# Designing a minibinder for a 4VR domain protein

The target is a 4-vinyl reductase 4VR domain-containing protein from Pseudomonadota.

Target sequence: MKTSASEAIQMQGIIYTVLSDMVIEKFGVLFWDQMLEDLKPSSEGVYTSGQQYNDDELLAMVGYLSEKAQIPAPDLVRAYGEYLFTHLFNSLPENYPHKSDLKTFLLSVDKVIHKEVQRLYPNAYLPQFENRVEEKTLTMSYYSKRQLCAAAEGLILGAAKQFNQPVKITQPVCMHCGADHCEIVVEFLPS

Starting binder: QKKKKKKLNEEDREKLIKLAMQYLSAKSNDEREEIFEEMKEILDDDEDSEEVAAIIILGMIFMGI

Structure prediction before any mutation:
Amino acid sequence: MKTSASEAIQMQGIIYTVLSDMVIEKFGVLFWDQMLEDLKPSSEGVYTSGQQYNDDELLAMVGYLSEKAQIPAPDLVRAYGEYLFTHLFNSLPENYPHKSDLKTFLLSVDKVIHKEVQRLYPNAYLPQFENRVEEKTLTMSYYSKRQLCAAAEGLILGAAKQFNQPVKITQPVCMHCGADHCEIVVEFLPS
Amino acid sequence: QKKKKKKLNEEDREKLIKLAMQYLSAKSNDEREEIFEEMKEILDDDEDSEEVAAIIILGMIFMGI
Repeated sequence: MKTSASEAIQMQGIIYTVLSDMVIEKFGVLFWDQMLEDLKPSSEGVYTSGQQYNDDELLAMVGYLSEKAQIPAPDLVRAYGEYLFTHLFNSLPENYPHKSDLKTFLLSVDKVIHKEVQRLYPNAYLPQFENRVEEKTLTMSYYSKRQLCAAAEGLILGAAKQFNQPVKITQPVCMHCGADHCEIVVEFLPS
Repeated sequence: QKKKKKKLNEEDREKLIKLAMQYLSAKSNDEREEIFEEMKEILDDDEDSEEVAAIIILGMIFMGI
């Protein structure tokens, strides 16, 4: 018998433990504790990296932070994406084949998700990225029902730091403005 | 020309998922190295098991968005 829950889209516990670390670092442990008391998530704020949790807890925490800190939700999600990548990237193995430069790395993202991750999650919903390369820019068209393009921008900013490659990022097309996808334009700047 | 990929059984998929998440949450390089070797052992039928293990780890970061 195979559990039917294996097809549900869930957030891995690491997503929440990194969020907790960020909130505690930026706002303090008392703020984190108060957020848990106010939101009463079913996880009770205890996350195991190998376990999965409901997407709704992340959205609730972002909303809470946005309201309490008076920061627009996209700015918080972007900061979280940058924090997530920065804290996890140092662990990437040296033998990752696309570590030569930021542009090559970003161009590999869609293949990475759909080639090897799909072997592990054959029925999972996966985000999609379509790339368009120009002189000094890479446009990554992001398609996902999660609509986390600000997190994708944050992840790119974290990657830019790791590769020591200055960038400027804009989103002239965004799902939060009514489009069916986001266009994330990455301009590569002189070092 | 060799076949590059085989289907993973459910047990191996579960182990790889757990190991990739443990890798991302690990606090030391020694711990990461040990986990990475265990992932490679599960993938030992892949011609490029080191590359595949690294790709899986990275993919876990991006699949959630």

All structures and binding outcomes here are computed, not measured.

## 1. Mutant I57Y

Problem: Ile57, in the binder's third helix, rests against target Leu92 and Pro93. How does tyrosine compare?

Solution: The mutant is less likely to bind than the starting design, by the model, and has no reliable pose. The ring may be too bulky here.

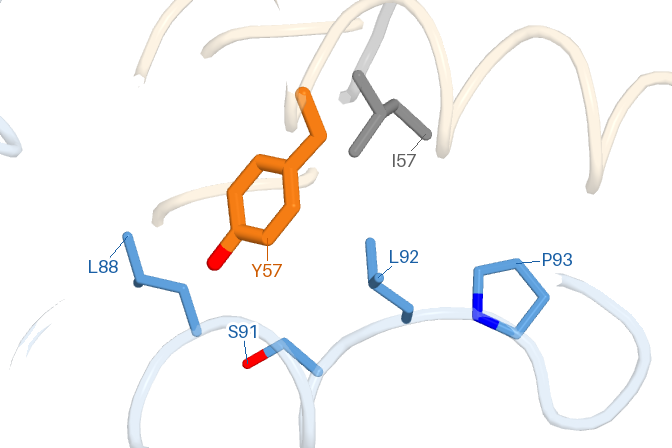
I57Y near target Leu92 and Pro93, with the old side chain gray, the new one orange and target residues blue. These views use one predicted model apiece and draw its polar contacts as dashes; a bond that most other predictions lack is treated as absent in the text.

## 2. Mutant K5D

Problem: Binder loop residue Lys5 forms a salt bridge with target Glu116 and touches Arg119. What does reversing its charge do?

Solution: The score is essentially unchanged. Asp5 makes no lasting target contact, so the bridge seems dispensable. Lys5 stays.

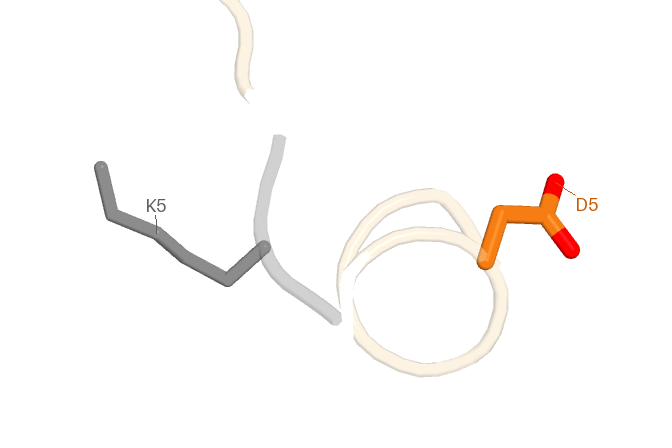
K5D, with no target residue close enough to draw.

## 3. Mutant E51I

Problem: Glu51, in the binder's third helix, leans on target Pro97. What about hydrophobic isoleucine?

Solution: By the model, binding is less likely, and the pose is uncertain. This target loop may prefer a polar neighbor.

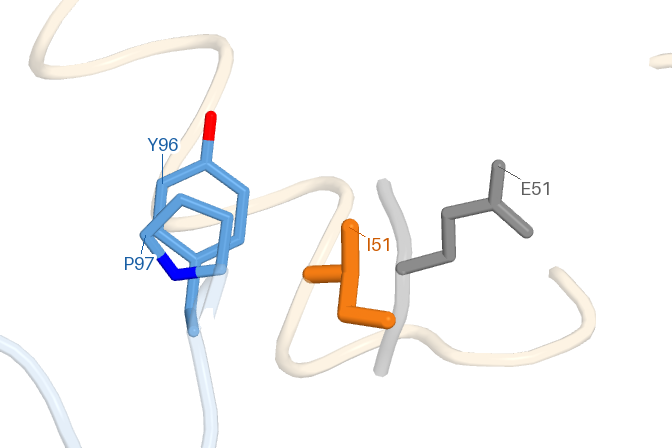
E51I beside target Tyr96 and Pro97.

## 4. Mutant M63T

Problem: Late in the binder's third helix, Met63 touches target Val117, Tyr121 and Leu126, and its backbone hydrogen-bonds to Arg146. How does threonine fare?

Solution: It is superior by the score, making M63T the best design so far. Thr63 packs against target His114, Val117 and Leu126, while binder Met21 gains target Ile14. A smaller side chain may let the helix settle better.

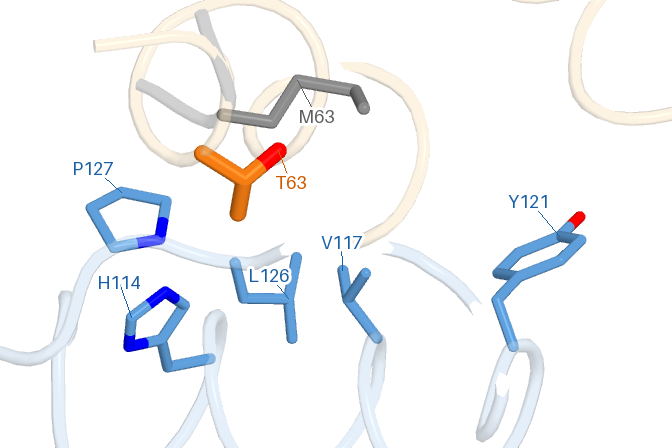
M63T among target His114, Val117, Tyr121 and Leu126.

## 5. Mutant E51Y

Problem: Binder Glu51 now touches target Pro97 and hydrogen-bonds to His98. Can tyrosine replace it?

Solution: The mutant is inferior by the score to the best design so far. Tyr51 finds no stable partner. Together with E51I, this suggests the loop favors glutamate's flexible, hydrogen-bonding side chain.

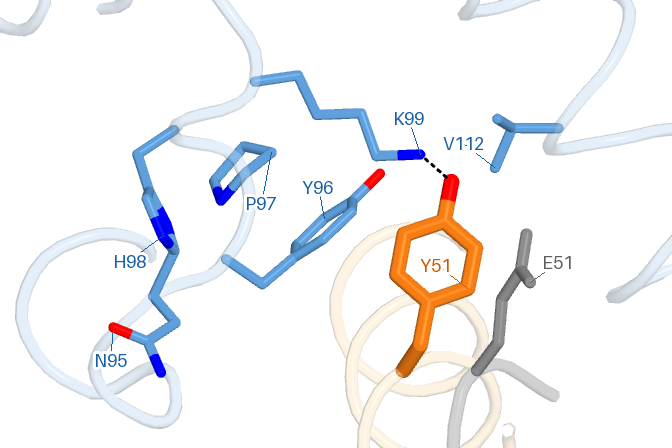
E51Y near target Pro97, His98 and Lys99.

## 6. Mutant I61L

Problem: Ile61, in the binder's third helix, meets target Leu88. What does its isomer do?

Solution: The model rates binding less likely. Leu61 adds target Phe85, but binder Gly64 loses its backbone hydrogen bond to target Arg146, and binder Ile65 loses Phe129. The different branching may displace the binder's tip.

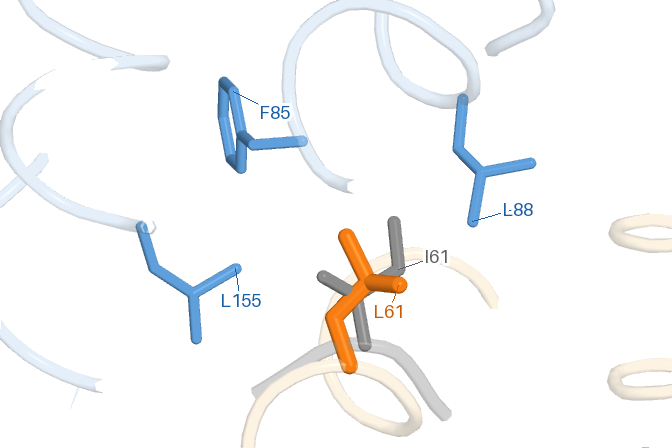
I61L with target Phe85, Leu88 and Leu155.

## 7. Mutant F62V

Problem: Phe62, on the same binder helix, nestles among target Phe85, Phe105, Val109 and Leu155. What happens with valine?

Solution: The result is inferior by the score. Val62 reaches only target Val109 and Ile113, probably leaving the hydrophobic pocket underfilled.

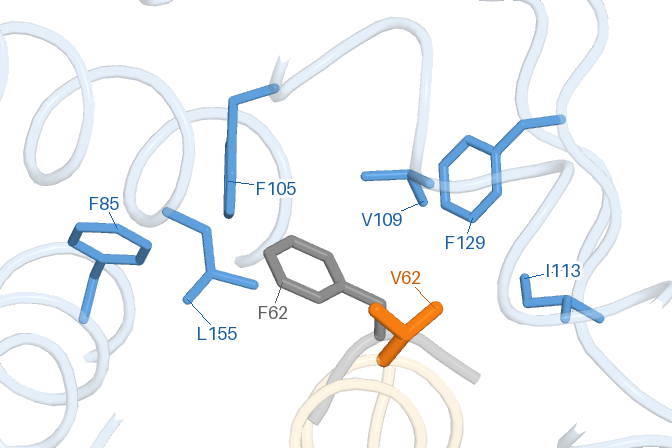
F62V amid target Phe85, Phe105, Val109, Ile113 and Leu155.

## 8. Mutant R32E

Problem: Arg32, in the binder's second helix, touches target Ser91. How does a negative charge compare?

Solution: Binding becomes far less likely, by the model, with no dependable pose. The Ser91 contact hardly explains so large a drop. Added repulsion within this glutamate-rich helix is one possibility.

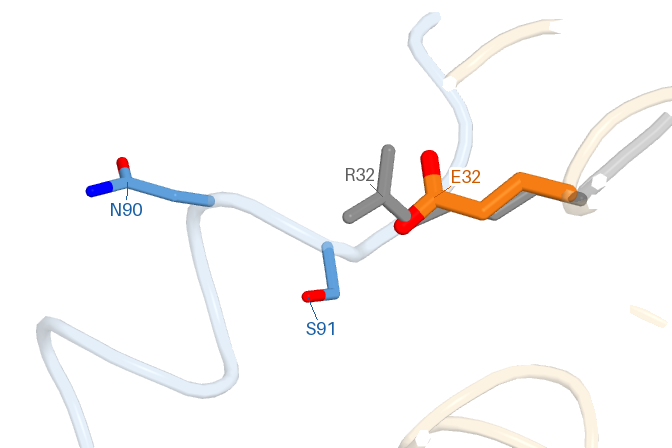
R32E near target Asn90 and Ser91.

## 9. Mutant F62D

Problem: Can aspartate take binder Phe62's place against target Phe85, Phe105, Val109 and Leu155?

Solution: This mutant is far inferior by the score and cannot be placed reliably. Burying a charge presumably compounds the loss of bulk seen with valine.

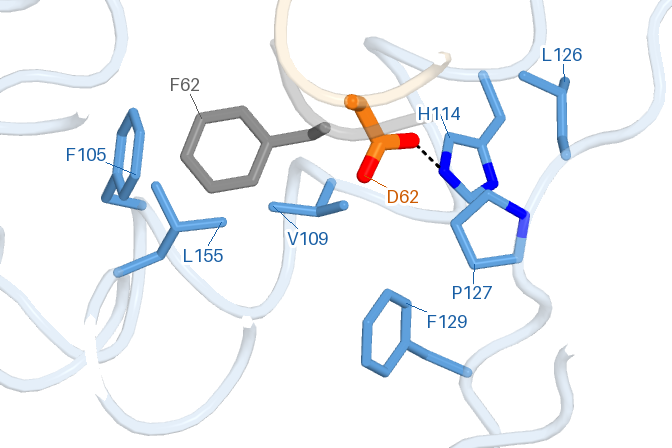
F62D near target Phe105, Val109, Phe129 and Leu155.

## 10. Mutant L8V

Problem: Binder loop residue Leu8 only grazes target Leu120. Does shortening it matter?

Solution: By the model, the mutant is less likely to bind. Val8 has no consistent target contact, and binder Met21 loses target Ile14. The cause is unclear from these small changes.

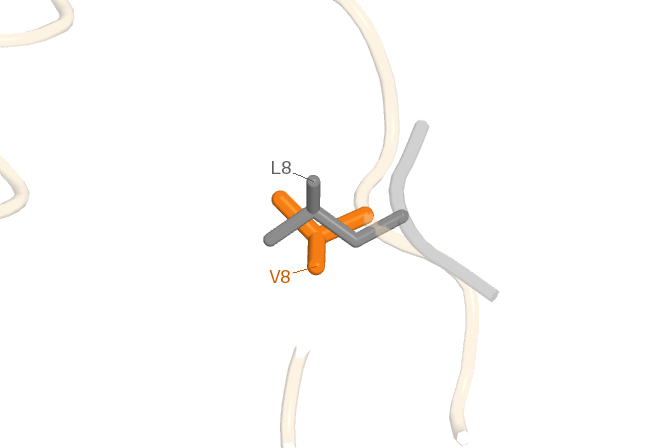
L8V, with no target residue within drawing range.

## 11. Mutant I57F

Problem: In the best design so far, binder Ile57 touches target Pro93. How does phenylalanine fare?

Solution: It proves inferior by the score. Phe57 meets target Leu92, and the pose shifts. The binder's first helix gains salt bridges to target Glu116 and Arg119 but loses Tyr121 and Ile14. As with tyrosine, the ring may crowd this spot.

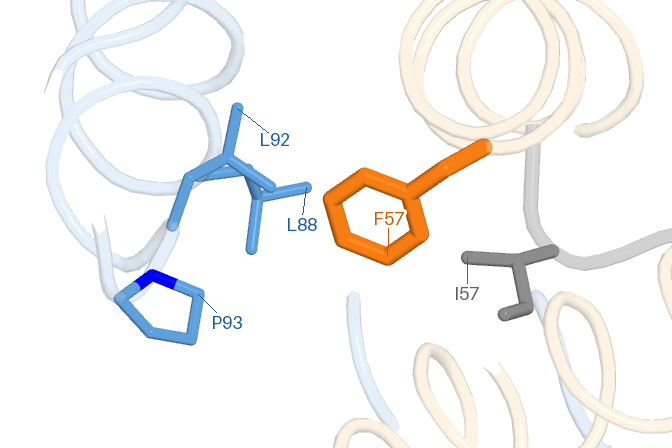
I57F beside target Leu88, Leu92 and Pro93.

## 12. Mutant F36Y

Problem: Phe36, in the binder's second helix, lies against target Asn95. What does an added hydroxyl do?

Solution: The model finds binding less likely. Tyr36 touches target Pro93 and hydrogen-bonds to Asn95, but the bond from binder Gly64 to target Arg146 disappears. The local gain may come at the tip's expense.

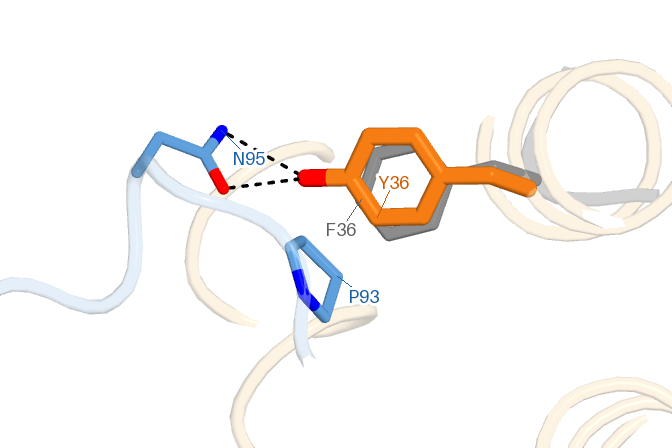
F36Y with target Pro93 and Asn95.

## 13. Mutant R13K

Problem: Arg13, in the binder's first helix, packs against target Tyr121 and makes a backbone hydrogen bond with it. Is lysine interchangeable?

Solution: Lysine is inferior by the score. It touches target Leu120 instead, and the binder's tip loses contacts with target Phe105, Val117 and Arg146. Arginine's broad end group seems to matter beyond its charge.

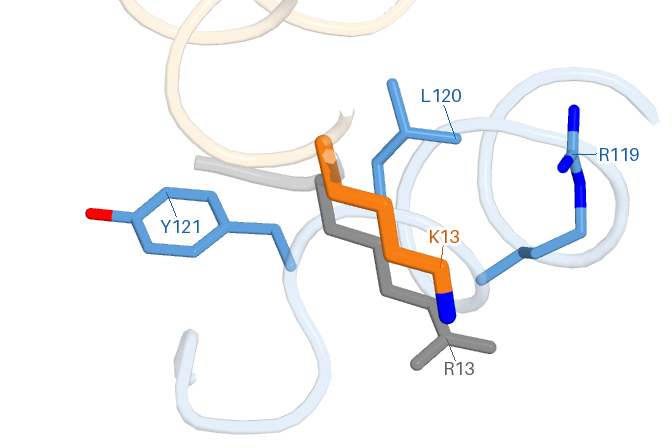
R13K near target Arg119, Leu120 and Tyr121.

## 14. Mutant E50Y

Problem: Glu50, early in the binder's third helix, touches and hydrogen-bonds to target Asn95. What about tyrosine?

Solution: The mutant is much less likely to bind, by the model, and its placement is uncertain. A rigid ring may fit poorly against this target loop.

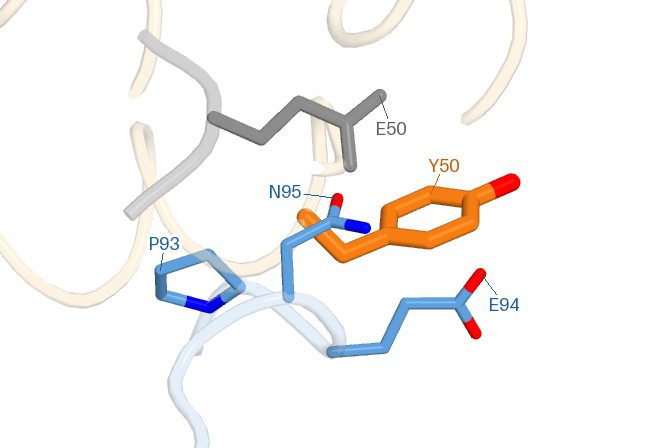
E50Y near target Pro93, Glu94 and Asn95.

## 15. Mutant T63L

Problem: Binder Thr63 sits against target His114, Val117 and Leu126. How does leucine compare?

Solution: By the score, it is inferior. Leu63 touches target Met11, Val117, Tyr121 and Leu126, but binder Phe62 loses target Phe105. Like methionine, leucine may be too large for the helix to sit well.

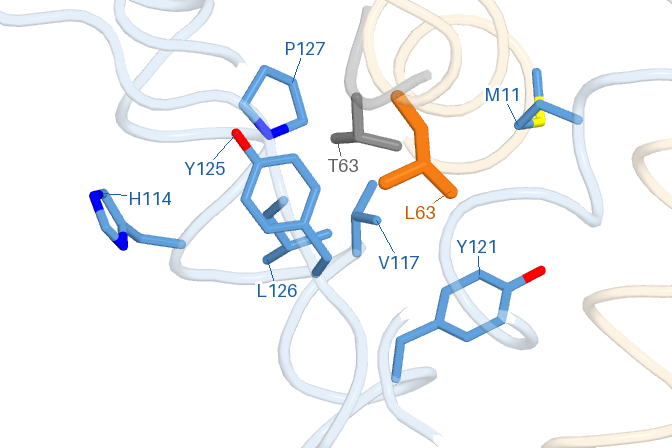
T63L among target Met11, His114, Val117, Tyr121 and Leu126.

## 16. Mutant Y23Q

Problem: Tyr23, in the binder's first helix, packs against target Ser91 and Pro93 and hydrogen-bonds to Ser91's backbone. Can glutamine stand in?

Solution: Binding is less likely, by the model. Gln23 keeps the hydrogen bond but not the packing, and the binder's third helix loses contacts with target Pro93, Tyr96 and Pro97. The ring probably helps brace this loop.

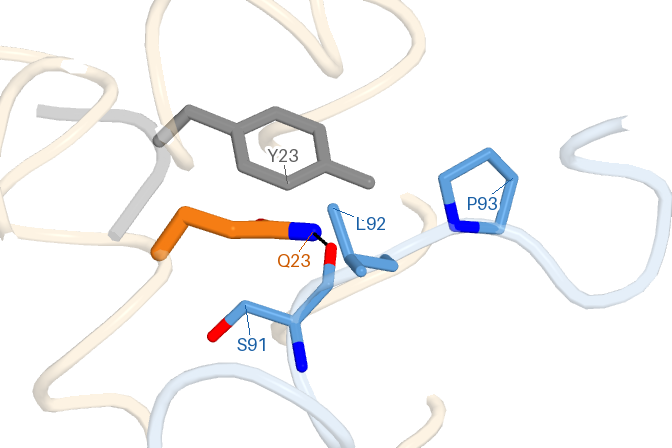
Y23Q beside target Ser91, Leu92 and Pro93.

## 17. Mutant G59I

Problem: Gly59, in the binder's third helix, just brushes target Ile113 and Val117. What happens with isoleucine?

Solution: The mutant is far superior by the score and becomes the best design so far. The pose shifts, and Ile59 packs against target Phe105, Ser108, Val109 and Val112. Binder Arg13 gains a salt bridge to target Glu116, while binder Glu50 loses its bond to target Asn95. Isoleucine probably fills hydrophobic space that glycine leaves empty, and may also steady the helix.

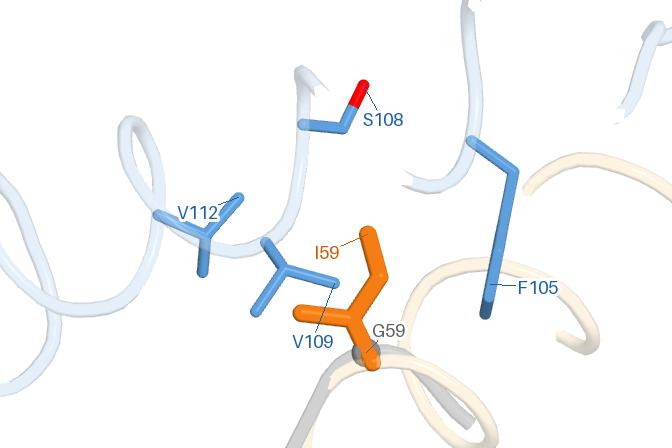
G59I against target Phe105, Ser108, Val109 and Val112.

## 18. Mutant E47M

Problem: Binder loop residue Glu47 has no persistent target contact. What does methionine do there?

Solution: By the model, binding is far less likely. Met47 only skims target Glu116, and the pose moves. Binder Arg13 loses its salt bridge to Glu116, and binder Tyr23 loses a hydrogen bond to target Ser91. Why this loop substitution moves the binder is unclear.

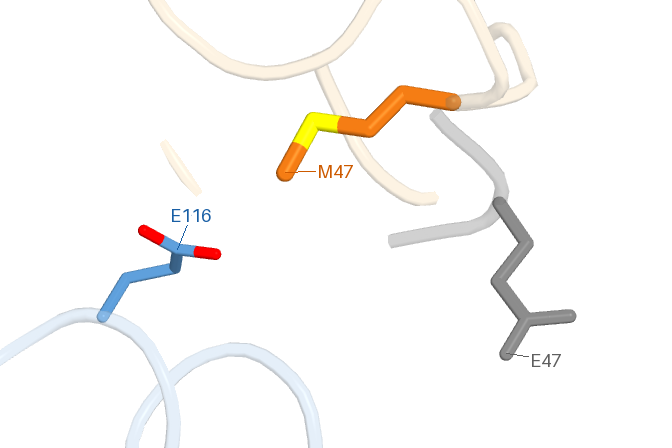
E47M near target Glu116.

## What this target wants from a binder

The best design overall is G59I/M63T. It is far superior to the start by the score, and its predicted interface is confident.

Final binder: QKKKKKKLNEEDREKLIKLAMQYLSAKSNDEREEIFEEMKEILDDDEDSEEVAAIIILIMIFTGI

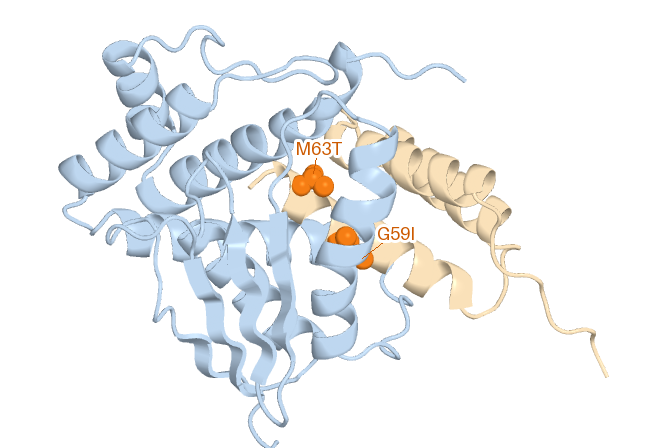
The final complex, with the target pale blue, the binder pale orange and the substituted side chains as orange spheres.

The predictions favor a hydrophobic third helix seated against target Phe85, Leu88, Phe105, Val109 and Leu155. On the binder, that means isoleucine at 57, 59 and 61, a large aromatic at 62 and a small threonine at 63. Leu58 and Ile65, both untested, extend this packing, and the tip's backbone hydrogen-bonds to target Tyr142, Ser144 and Arg146.

Around that core, the model prefers binder Tyr23 by target Ser91, Phe36 by Pro93, Arg13 by Glu116, and Glu51 hydrogen-bonding to Lys99 and Ser100. It also favors keeping binder Leu8, Arg32, Glu47 and Glu50, though they make no steady contact in the final pose.

The predictions argue against rings at binder positions 50, 51 and 57, a small or charged residue at 62, bulk at 63, and assuming that a conservative substitution is harmless.